Fitting an antibody to a Methanosarcina PKD domain

A tyrosine, able both to pack with its ring and to hydrogen-bond with its hydroxyl, marks this site on a PKD domain-containing protein from Methanosarcina. The binder is an antibody Fv. All structures and changes in binding here are computed, and none has been checked by experiment.

Target: APLTVTFKDNSSGSPTAWNWSFGDGAYSNEKYPKHTYTAPGSYTISLTASNAAGSNTLIKNNYIVVTNA

Starting design: VH: QVQLVQSGGEVKKPGASVKVSCKASGYTSDDLEFSWVRQAPGQGLEWMGWIDDMVDLAKYAQKVQGRVSMTIDTHTSTANMELRSLRSDDTAVYYCAKAVYTPRGGLTQPSDYVWGQGTTVTVSS VL: DVVMTQSPLSLPVTLGQPASISCRSSQSLLDSNGNNLLSWFQQRPGQSPRRLIYKASNRASGVPDRFSGSGSGTDFTLKISRVEAEDVGVYYCMQYLQVQLTFGGGTKVEIK

The predicted pose of the binder on its target:
């Protein structure tokens, strides 16, 4: 900590909207967000990608691990 | 289903480097999340590290930190692992493993892990 | 780290009799959907690991129905209802709830 991570959406289906949850209470609507974790922990992230036809939520459990070292 | 095909075995001298490739095919999602695991002769399985195309970082086991690099070629769906400064105790079968994410009803979560056939790396003086 | 503890380390069995292998995790393996993200693998002598069970209880394609998995949370069991000669090998549990995969130490099944 701190740890800055750049995320990108690789989903198919030509999404037009994004909602990222970084697991620390922070969110983003960017396609390629950059987020900084300020505390040690294991963070589950989710991404909801949407278009006119619908949405899909991808969950990656305990995906980002931040340490003090 | 998802298949992982690894590069062929290698014999190396101490101090050299080895690069093992792992090509994924047959999967239905665009995720490229891989782990590398090795097994020394007569020993159990040891996780080496993890990489995912969705983020700009990789995580490596402490035992190999500083000697290992993992990359993904998205055009070929190929994960690569390079281990440098080889030692005799790096002799092992190296496996890639890929997380399988199954979409269901608007939610995509991990469902399985599939493995490559293994690549034997022998380090001898 | 999620620590995985397997028992027994060695399991001599009589052909045709049942076998049972235990795997315990240091923390729950349940995901947000209530699925247990635990797999069982078989490694026959000289071969790569072969997937037997995923999500704690789902048999992988091509795996005989004499293999079954059960358990939830932190305690898991692999059972072979009637051991056959081809079942000799080392069996491993693996958690995949976290990106850092962790494995049990293995259980060597052999015919006595």
């Amino acid at each position: 900590a701190p740890l800055t991570v750049t995320f990108k959406d690789n989903s198919s289906g030509s999404p037009t909207a994004w909602n990222w949850s970084f697991g620390d209470g922070a969110y983003s609507n960017e396609k390629y967000p950059k987020h900084t974790y300020t505390a040690p922990g294991s963070y589950t992230i989710s991404l909801t990608a949407s278009n006119a036809a619908g949405s899909n939520t991808l969950i990656k459990n305990n995906y980002i691990v931040v340490t003090n070292a | 289903q998802v298949q992982l095909v690894q590069s062929g075995g290698e014999v190396k001298k101490p101090g050299a480097s080895v690069k093992v490739s792992c090509k994924a095919s047959g999967y239905t999602s665009d995720d490229l999340e891989f782990s590398w695991v090795r097994q020394a002769p007569g020993q159990g399985l040891e996780w080496m590290g993890w990489i995912d195309d969705m983020v700009d970082l990789a995580k490596y086991a402490q035992k190999v930190q500083g000697r290992v690099s993992m990359t993904i070629d998205t055009h070929t769906s190929t994960a690569n692992m390079e281990l440098r400064s080889l030692r005799s105790d790096d002799t092992a079968v190296y496996y890639c493993a890929k997380a399988v994410y199954t979409p269901r009803g608007g939610l995509t979560q991990p469902s399985d892990y599939v493995w490559g056939q293994g690549t034997t790396v022998t380090v001898s003086s | 780290d999620v620590v995985m503890t397997q028992s027994p380390l060695s399991l001599p069995v009589t052909l045709g009799q049942p076998a049972s292998i235990s795997c315990r995790s240091s923390q729950s393996l349940l995901d947000s959907n209530g699925n247990n993200l635990l797999s069982w693998f078989q490694q026959r002598p000289g071969q790569s690991p072969r997937r037997l069970i995923y999500k704690a209880s789902n048999r992988a394609s091509g795996v005989p129905d004499r293999f079954s998995g059960s358990g939830s949370g932190t305690d898991f069991t692999l059972k072979i209802s009637r051991v056959e000669a081809e079942d000799v090998g080392v069996y491993y549990c693996m958690q995949y709830l976290q990106v850092q995969l962790t494995f049990g130490g293995g259980t060597k099944v052999e015919i006595k």

Binder residues carry H: or L: for the heavy or light chain and are numbered sequentially along each. Unprefixed residues, such as that tyrosine, Tyr63, are the target's. Each step edits the template, the best design so far.

Problem: True or false: H:Val55→Pro, H:Pro110→Glu and L:Leu37→Phe would cost the binder some binding.

Solution: True, and the predicted loss is large. In CDR-H2, H:Val55 packs against Val5, Phe7 and Tyr63, while the other two residues only graze the target. The variant has no reliable pose, so the cause stays open.

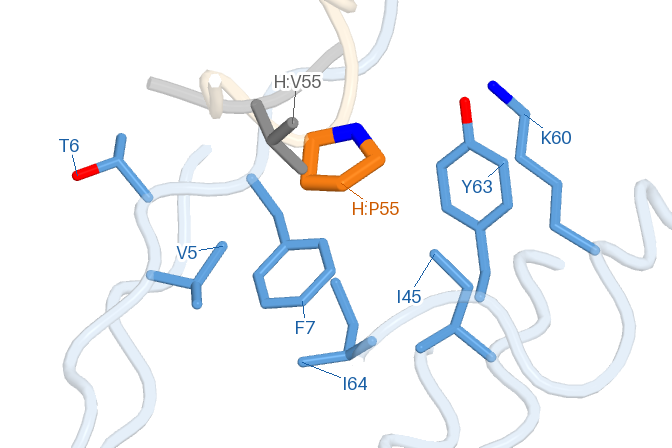
H:Val55→Pro near Val5, Phe7 and Tyr63, with the old side chain gray, the new one orange and target residues blue. The close-ups each come from a single predicted structure, whose polar contacts are dashed; some don't hold up in repeat predictions, and the text doesn't count them.

Problem: Is binding predicted to be better with H:Val55→Leu, H:Gly106→Tyr and L:Asp31→Ile?

Solution: No, far worse, with no dependable placement. Leucine may crowd valine's niche, or tyrosine may disturb the backbone hydrogen bond between H:Gly106, in CDR-H3, and Thr57. L:Asp31 only brushes Asn61.

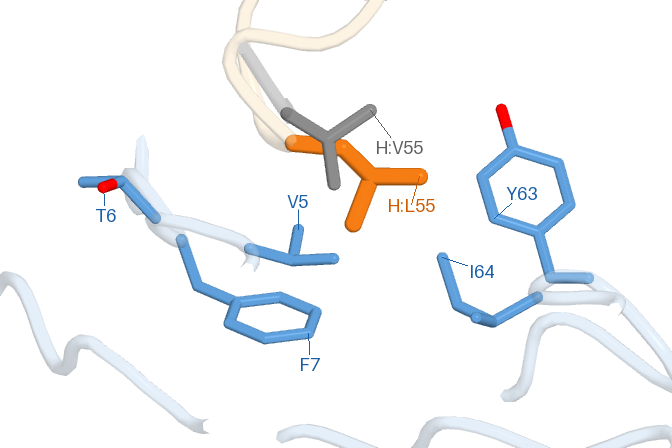
H:Val55→Leu near Val5, Phe7 and Tyr63.

Problem: Would H:Asp30→Phe, H:Tyr101→Lys and H:Gly106→Ser be expected to raise or lower binding?

Solution: Lower it sharply, most likely. H:Asp30, in CDR-H1, hydrogen-bonds to the Ser12 backbone, and H:Tyr101 lies against Leu58 and Lys60. Phenylalanine cannot make that side-chain bond, and lysine might repel Lys60, but no trustworthy pose emerges to show either.

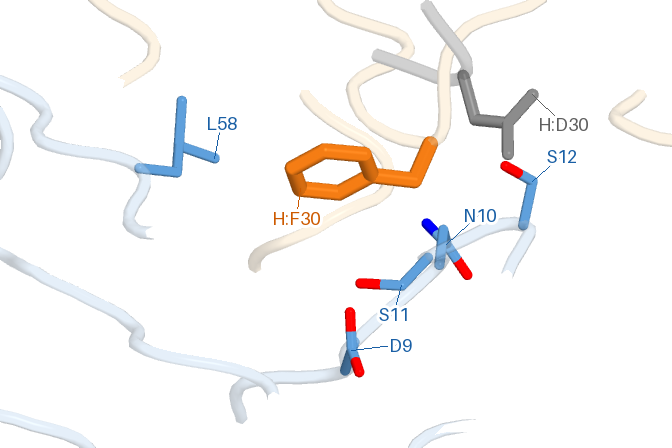
H:Asp30→Phe near Asn10, Ser11 and Ser12.

Problem: Do H:Asp52→Asn and L:Asp31→Asn improve the modelled fit?

Solution: No, predicted binding worsens. H:Asn52 keeps the packing and hydrogen bond with Tyr63 but, being neutral, gives up the salt bridge to Lys60. Neighbouring H:Asp53 also loses its bridge to Lys8. L:Asn31 still just grazes Asn61, so the heavy-chain charge seems the likelier cause.

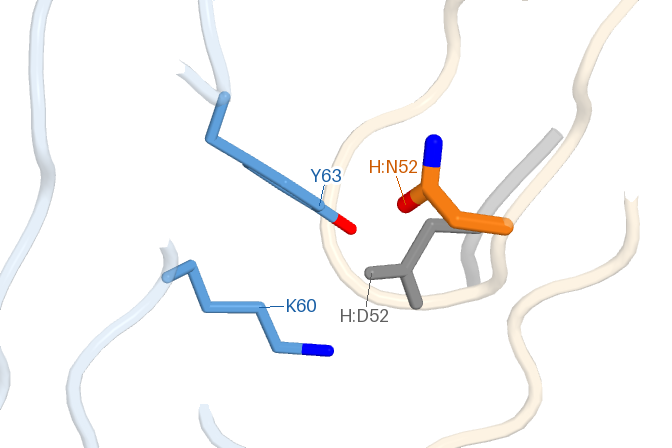
H:Asp52→Asn beside Lys60 and Tyr63.

Problem: Where does a variant with H:Asp30→Ser, H:Leu107→His and H:Thr108→Met land relative to the template?

Solution: Below it in predicted binding. H:Ser30 drops the bond to Ser12, H:His107 loses Asn56 and Ile59, and H:Met108 loses hydrogen bonds to Asn56 and the Ile59 backbone. CDR-H3 appears to loosen from this target strand, though no edit is isolated.

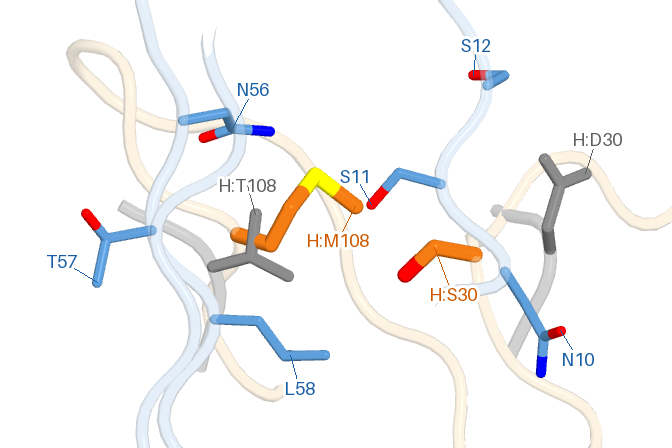
H:Thr108→Met and H:Asp30→Ser with Asn10, Ser12, Asn56 and Thr57.

Problem: You need a binder at least as good as the template. Does one with H:Asp52→Gln, H:Gly106→Tyr and L:Leu97→Val clear that bar?

Solution: No, it is predicted to fall far short and finds no convincing pose. Glutamine again removes the charge facing Lys60, tyrosine adds bulk by Thr57, and valine shortens a CDR-L3 side chain resting on Asn61. Any could contribute.

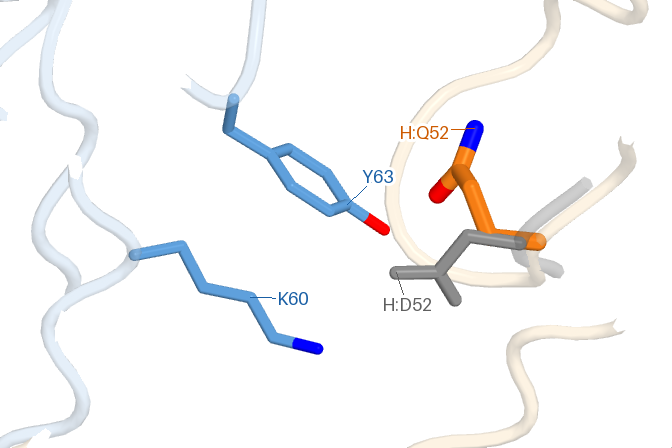
H:Asp52→Gln beside Lys60 and Tyr63.

Problem: True or false: H:Gly106→Ser with L:Asp31→Thr would weaken binding.

Solution: False; predicted binding is retained, and the template stays. H:Ser106 preserves the backbone bond to Thr57, and L:Thr31 remains marginal at Asn61. H:Leu107 loses its bond to Asn56 and H:Gln109 its packing on Ile59, at no evident cost. A small side chain seems acceptable at H:106.

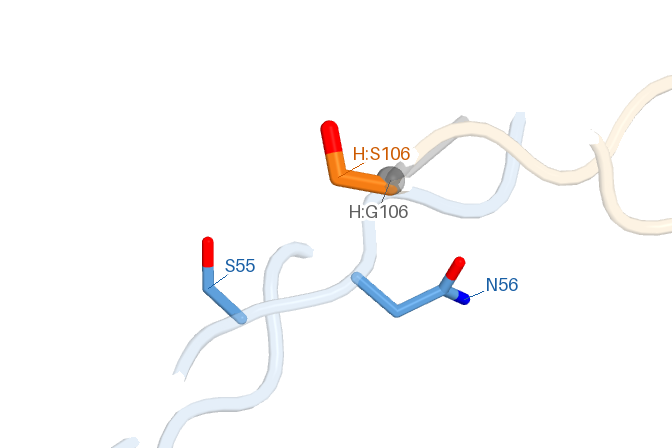
H:Gly106→Ser near Ser55 and Asn56.

Problem: Does the modelled binder hold the target better with H:Asp56→Leu and H:Leu107→Tyr?

Solution: No, worse. H:Leu56 still touches Thr6, but all of aspartate's hydrogen bonding to it disappears. H:Tyr107 only skims Ile59 and Lys60, where leucine packed on Thr57 and Ile59. Both heavy-chain loops lose some grip.

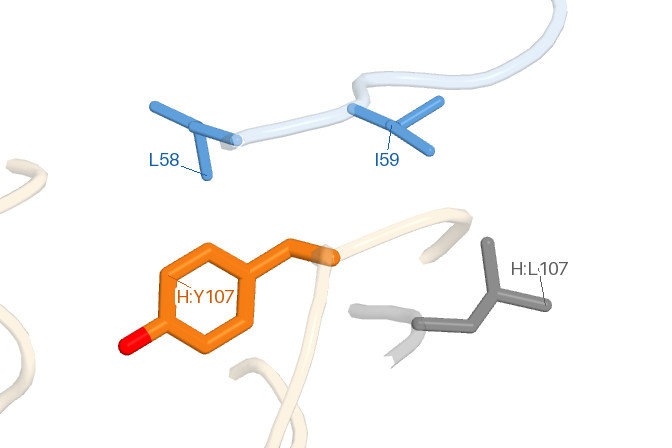
H:Leu107→Tyr near Leu58 and Ile59, with the old binder laid onto the new pose.

Problem: Should H:Val55→Lys, H:Leu57→Glu and H:Leu107→Phe raise or lower binding?

Solution: Lower it greatly, by prediction. The first two put charges where nonpolar side chains meet Val5, and the third puts a ring by Ile59. Burying charge is costly, but without a credible pose this remains an inference.

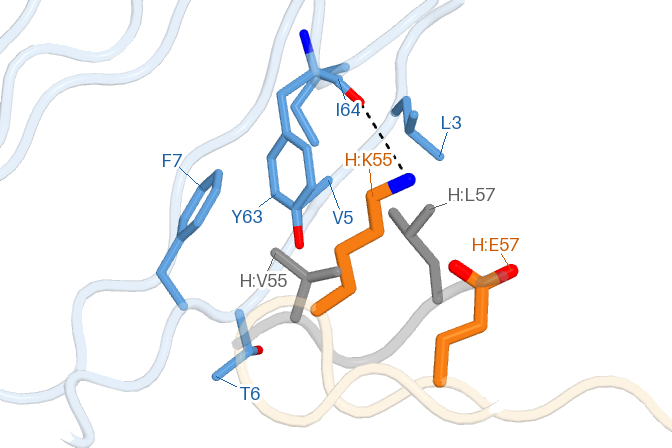
H:Val55→Lys and H:Leu57→Glu near Val5, Phe7 and Tyr63.

Problem: Do H:Met54→Phe and H:Pro110→Ala improve complementarity?

Solution: Yes, predicted binding improves, and this becomes the template. H:Phe54 keeps methionine's backbone bond to Lys8 and its packing on Trp20, Leu58 and Lys60, then reaches Phe7, Ile45 and Tyr63 too. The ring probably fills this hydrophobic pocket more fully. H:Ala110 makes no lasting contact where proline grazed Ile59 and Asn61, though it might help by changing the loop's flexibility.

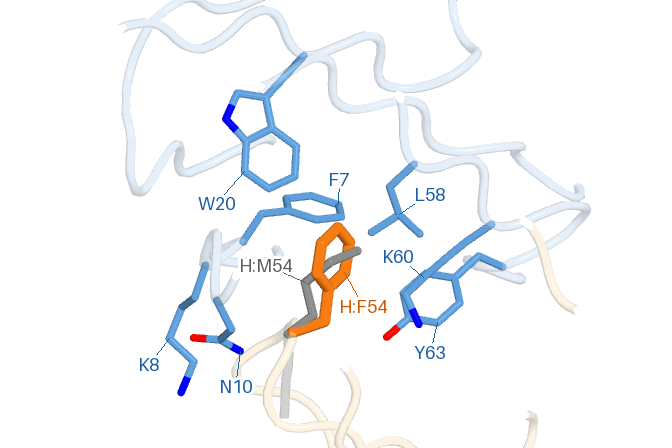
H:Met54→Phe among Phe7, Trp20, Leu58, Lys60 and Tyr63.

Problem: Where do H:Tyr101→His and L:Leu97→Ile place the design relative to the template?

Solution: Far below it, as computed. H:His101 still meets Leu58 but no longer Lys60, and H:Leu107 loses its bond to Asn56. L:Ile97 merely brushes Asn61 and Asn62. Tyrosine's larger ring may be needed to cover the lysine's hydrocarbon stem.

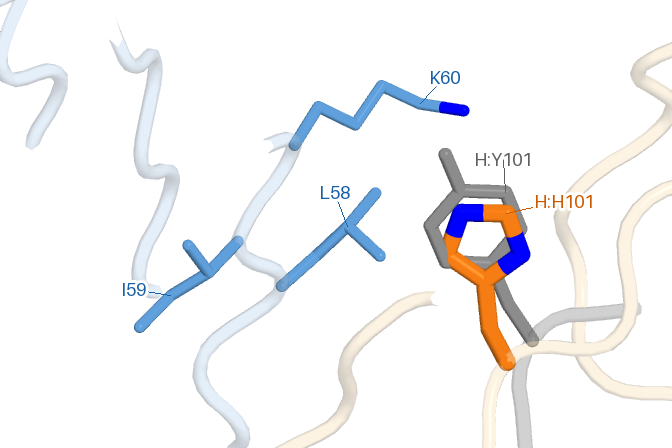
H:Tyr101→His near Leu58, Ile59 and Lys60.

Problem: Is a design with H:Trp50→Ser and H:Gly106→Ser at least as good as the template?

Solution: No, its predicted binding falls far short, and its position is unresolved. Serine at H:106 was tolerated on the earlier template, so suspicion falls on H:Trp50, whose broad ring packs against Tyr63 as serine could not.

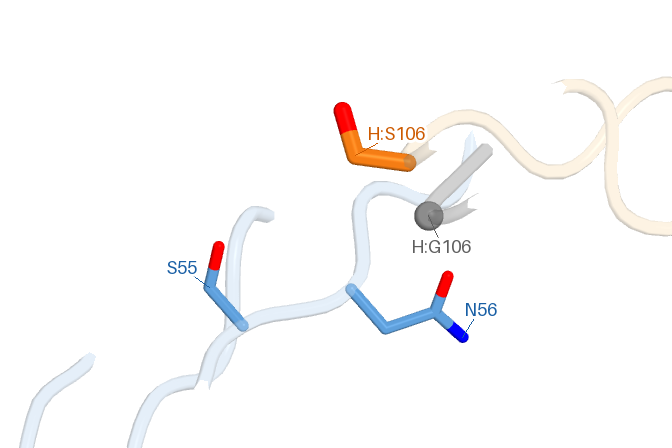
H:Gly106→Ser near Ser55 and Asn56.

Problem: True or false: H:Asp30→Met, H:Tyr101→Ala and L:Lys55→Ser would cost binding.

Solution: True; a large loss is predicted, with no settled pose. The edits remove the carboxylate at Ser12 and the ring on Leu58 and Lys60, while L:Lys55 has no regular contact. As in the third step, the effects at H:30 and H:101 cannot be separated.

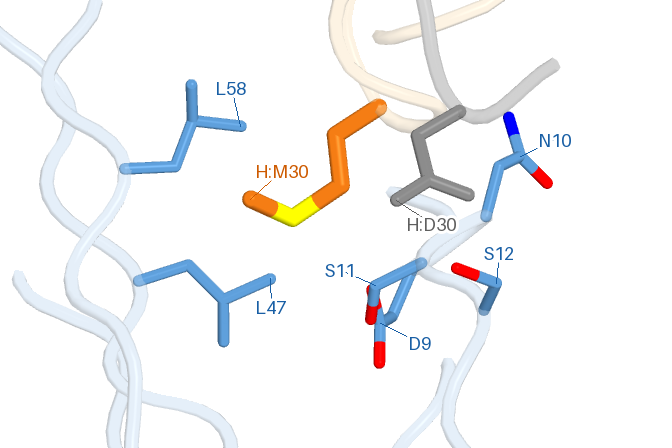
H:Asp30→Met near Asn10, Ser11 and Ser12, with the variant laid onto the earlier design's pose.

Problem: Does the binder bind better with H:Ala99→Arg, H:Leu107→Ile and H:Thr108→Arg?

Solution: Yes, better by prediction, and all three edits enter the template. H:Arg108 retains threonine's hydrogen bonds to Asn56 and the Thr57 and Ile59 backbone, and its packing on Leu58. H:Ile107 keeps only Ile59, and H:Arg99 makes no sustained contact. The gains lie elsewhere: H:Phe54 reaches Leu47, while L:Asp31 and L:Ser32 engage Asn61. The binder may sit slightly differently, but the contacts credit no single edit.

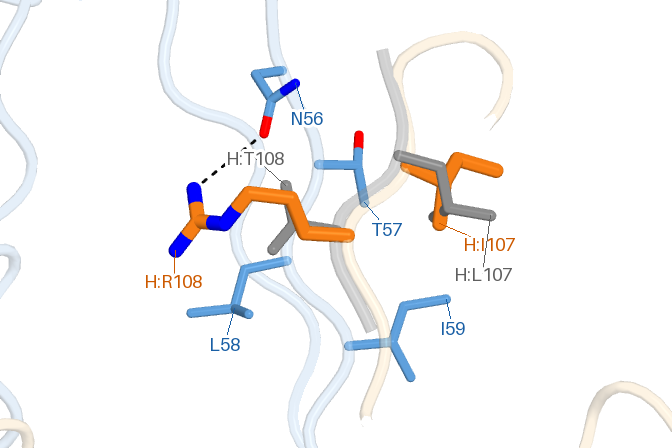
H:Thr108→Arg and H:Leu107→Ile along Asn56, Thr57, Leu58 and Ile59.

Problem: Would H:Asp53→Ser and L:Leu97→Phe be expected to raise or lower binding?

Solution: Neither; it likely stays about level, so the template stands. H:Ser53 hydrogen-bonds to Asn10 as aspartate does, suggesting that charge is dispensable here. L:Phe97 packs on Asn62, which leucine only grazed. Nearby gains and losses at Thr57, Ile59 and Asn61 appear to cancel.

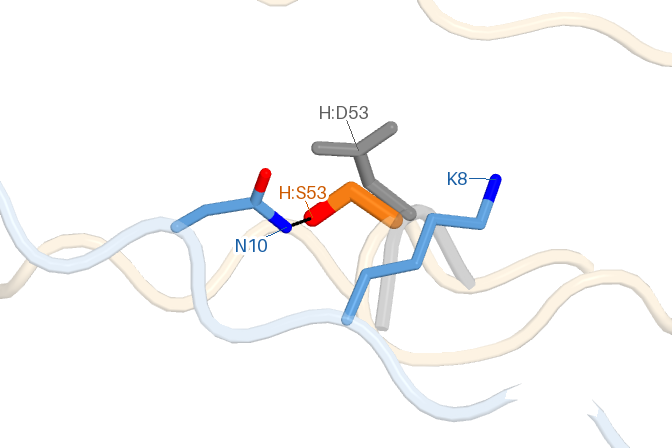
H:Asp53→Ser beside Lys8 and Asn10.

Problem: Do H:Asp53→Asn, H:Val55→Pro and L:Gln98→Thr improve the fit at the interface?

Solution: No, predicted binding worsens greatly. Each new residue keeps its predecessor's contacts, but H:Asp56 loses its hydrogen bonds with Thr6 and pairs with Lys8 instead. Proline restricts the backbone, so it may be displacing its neighbour.

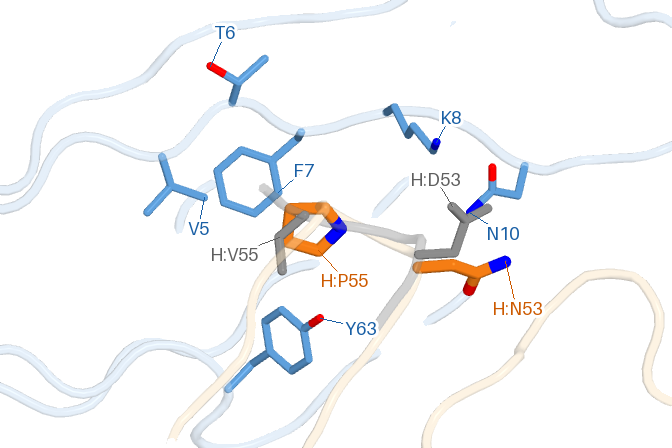
H:Val55→Pro and H:Asp53→Asn with Val5, Thr6, Lys8, Asn10 and Tyr63.

Problem: Where does a variant with H:Asp52→Glu, H:Asp53→Leu and H:Asp56→Ile land against the template?

Solution: Far below it in the prediction, with no believable pose. Glutamate keeps the charge facing Lys60 but lengthens its reach, while leucine and isoleucine offer no side-chain hydrogen bonds to Asn10 and Thr6. Their separate shares are unknown.

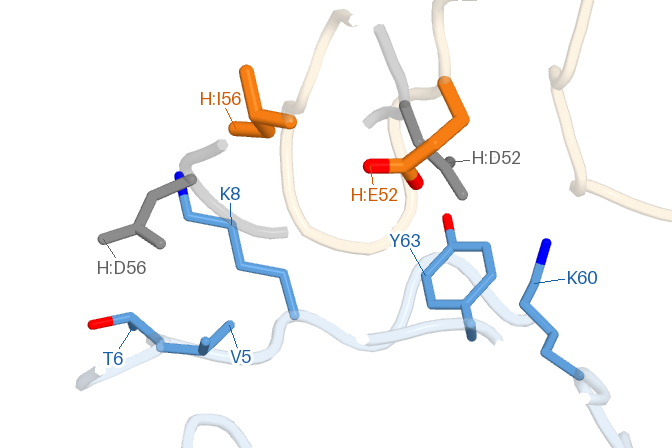
H:Asp56→Ile and H:Asp52→Glu near Thr6, Lys60 and Tyr63.

The best design comes from the fourteenth step and carries H:Met54→Phe, H:Ala99→Arg, H:Leu107→Ile, H:Thr108→Arg and H:Pro110→Ala. It is predicted to bind far better than the start, with moderate confidence in its interface.

Final design: VH: QVQLVQSGGEVKKPGASVKVSCKASGYTSDDLEFSWVRQAPGQGLEWMGWIDDFVDLAKYAQKVQGRVSMTIDTHTSTANMELRSLRSDDTAVYYCAKRVYTPRGGIRQASDYVWGQGTTVTVSS VL: DVVMTQSPLSLPVTLGQPASISCRSSQSLLDSNGNNLLSWFQQRPGQSPRRLIYKASNRASGVPDRFSGSGSGTDFTLKISRVEAEDVGVYYCMQYLQVQLTFGGGTKVEIK

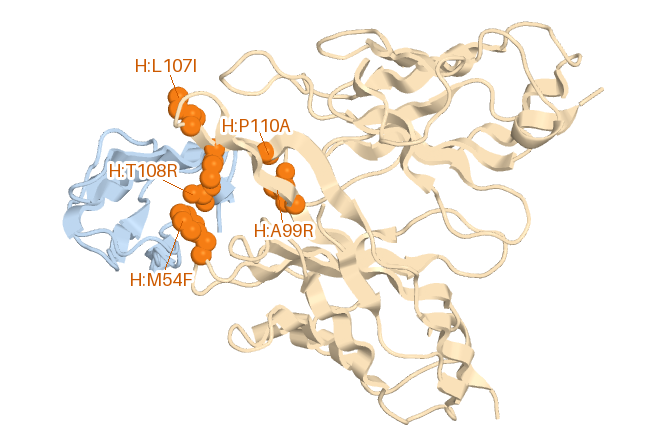
The final complex, with the target pale blue, the binder pale orange and side chains that differ from the start as orange spheres.

What does this target want? The predictions favor a hydrophobic centre, with phenylalanine at H:54 in the pocket around Phe7, Trp20 and Leu58, valine at H:55 and leucine at H:57 on Val5, and tryptophan at H:50 against Tyr63. Lys60 suits the carboxylates of H:Glu33 and H:Asp52, together with the ring of H:Tyr101.

Around that centre they favor hydrogen bonds: H:Asp56 to Thr6, H:Asp30 to Ser12, and aspartate or serine at H:53 to Asn10. CDR-H3 should pair with the backbone of Thr57 and Ile59, with a small residue at H:106, a branched aliphatic one at H:107, and arginine or threonine at H:108 bonding to Asn56.

Mostly on the evidence of combined edits, they disfavor neutralizing H:Asp52, replacing H:Val55, shrinking H:Trp50 or H:Tyr101, placing rings at H:106 or H:107, and making H:30 or H:56 nonpolar.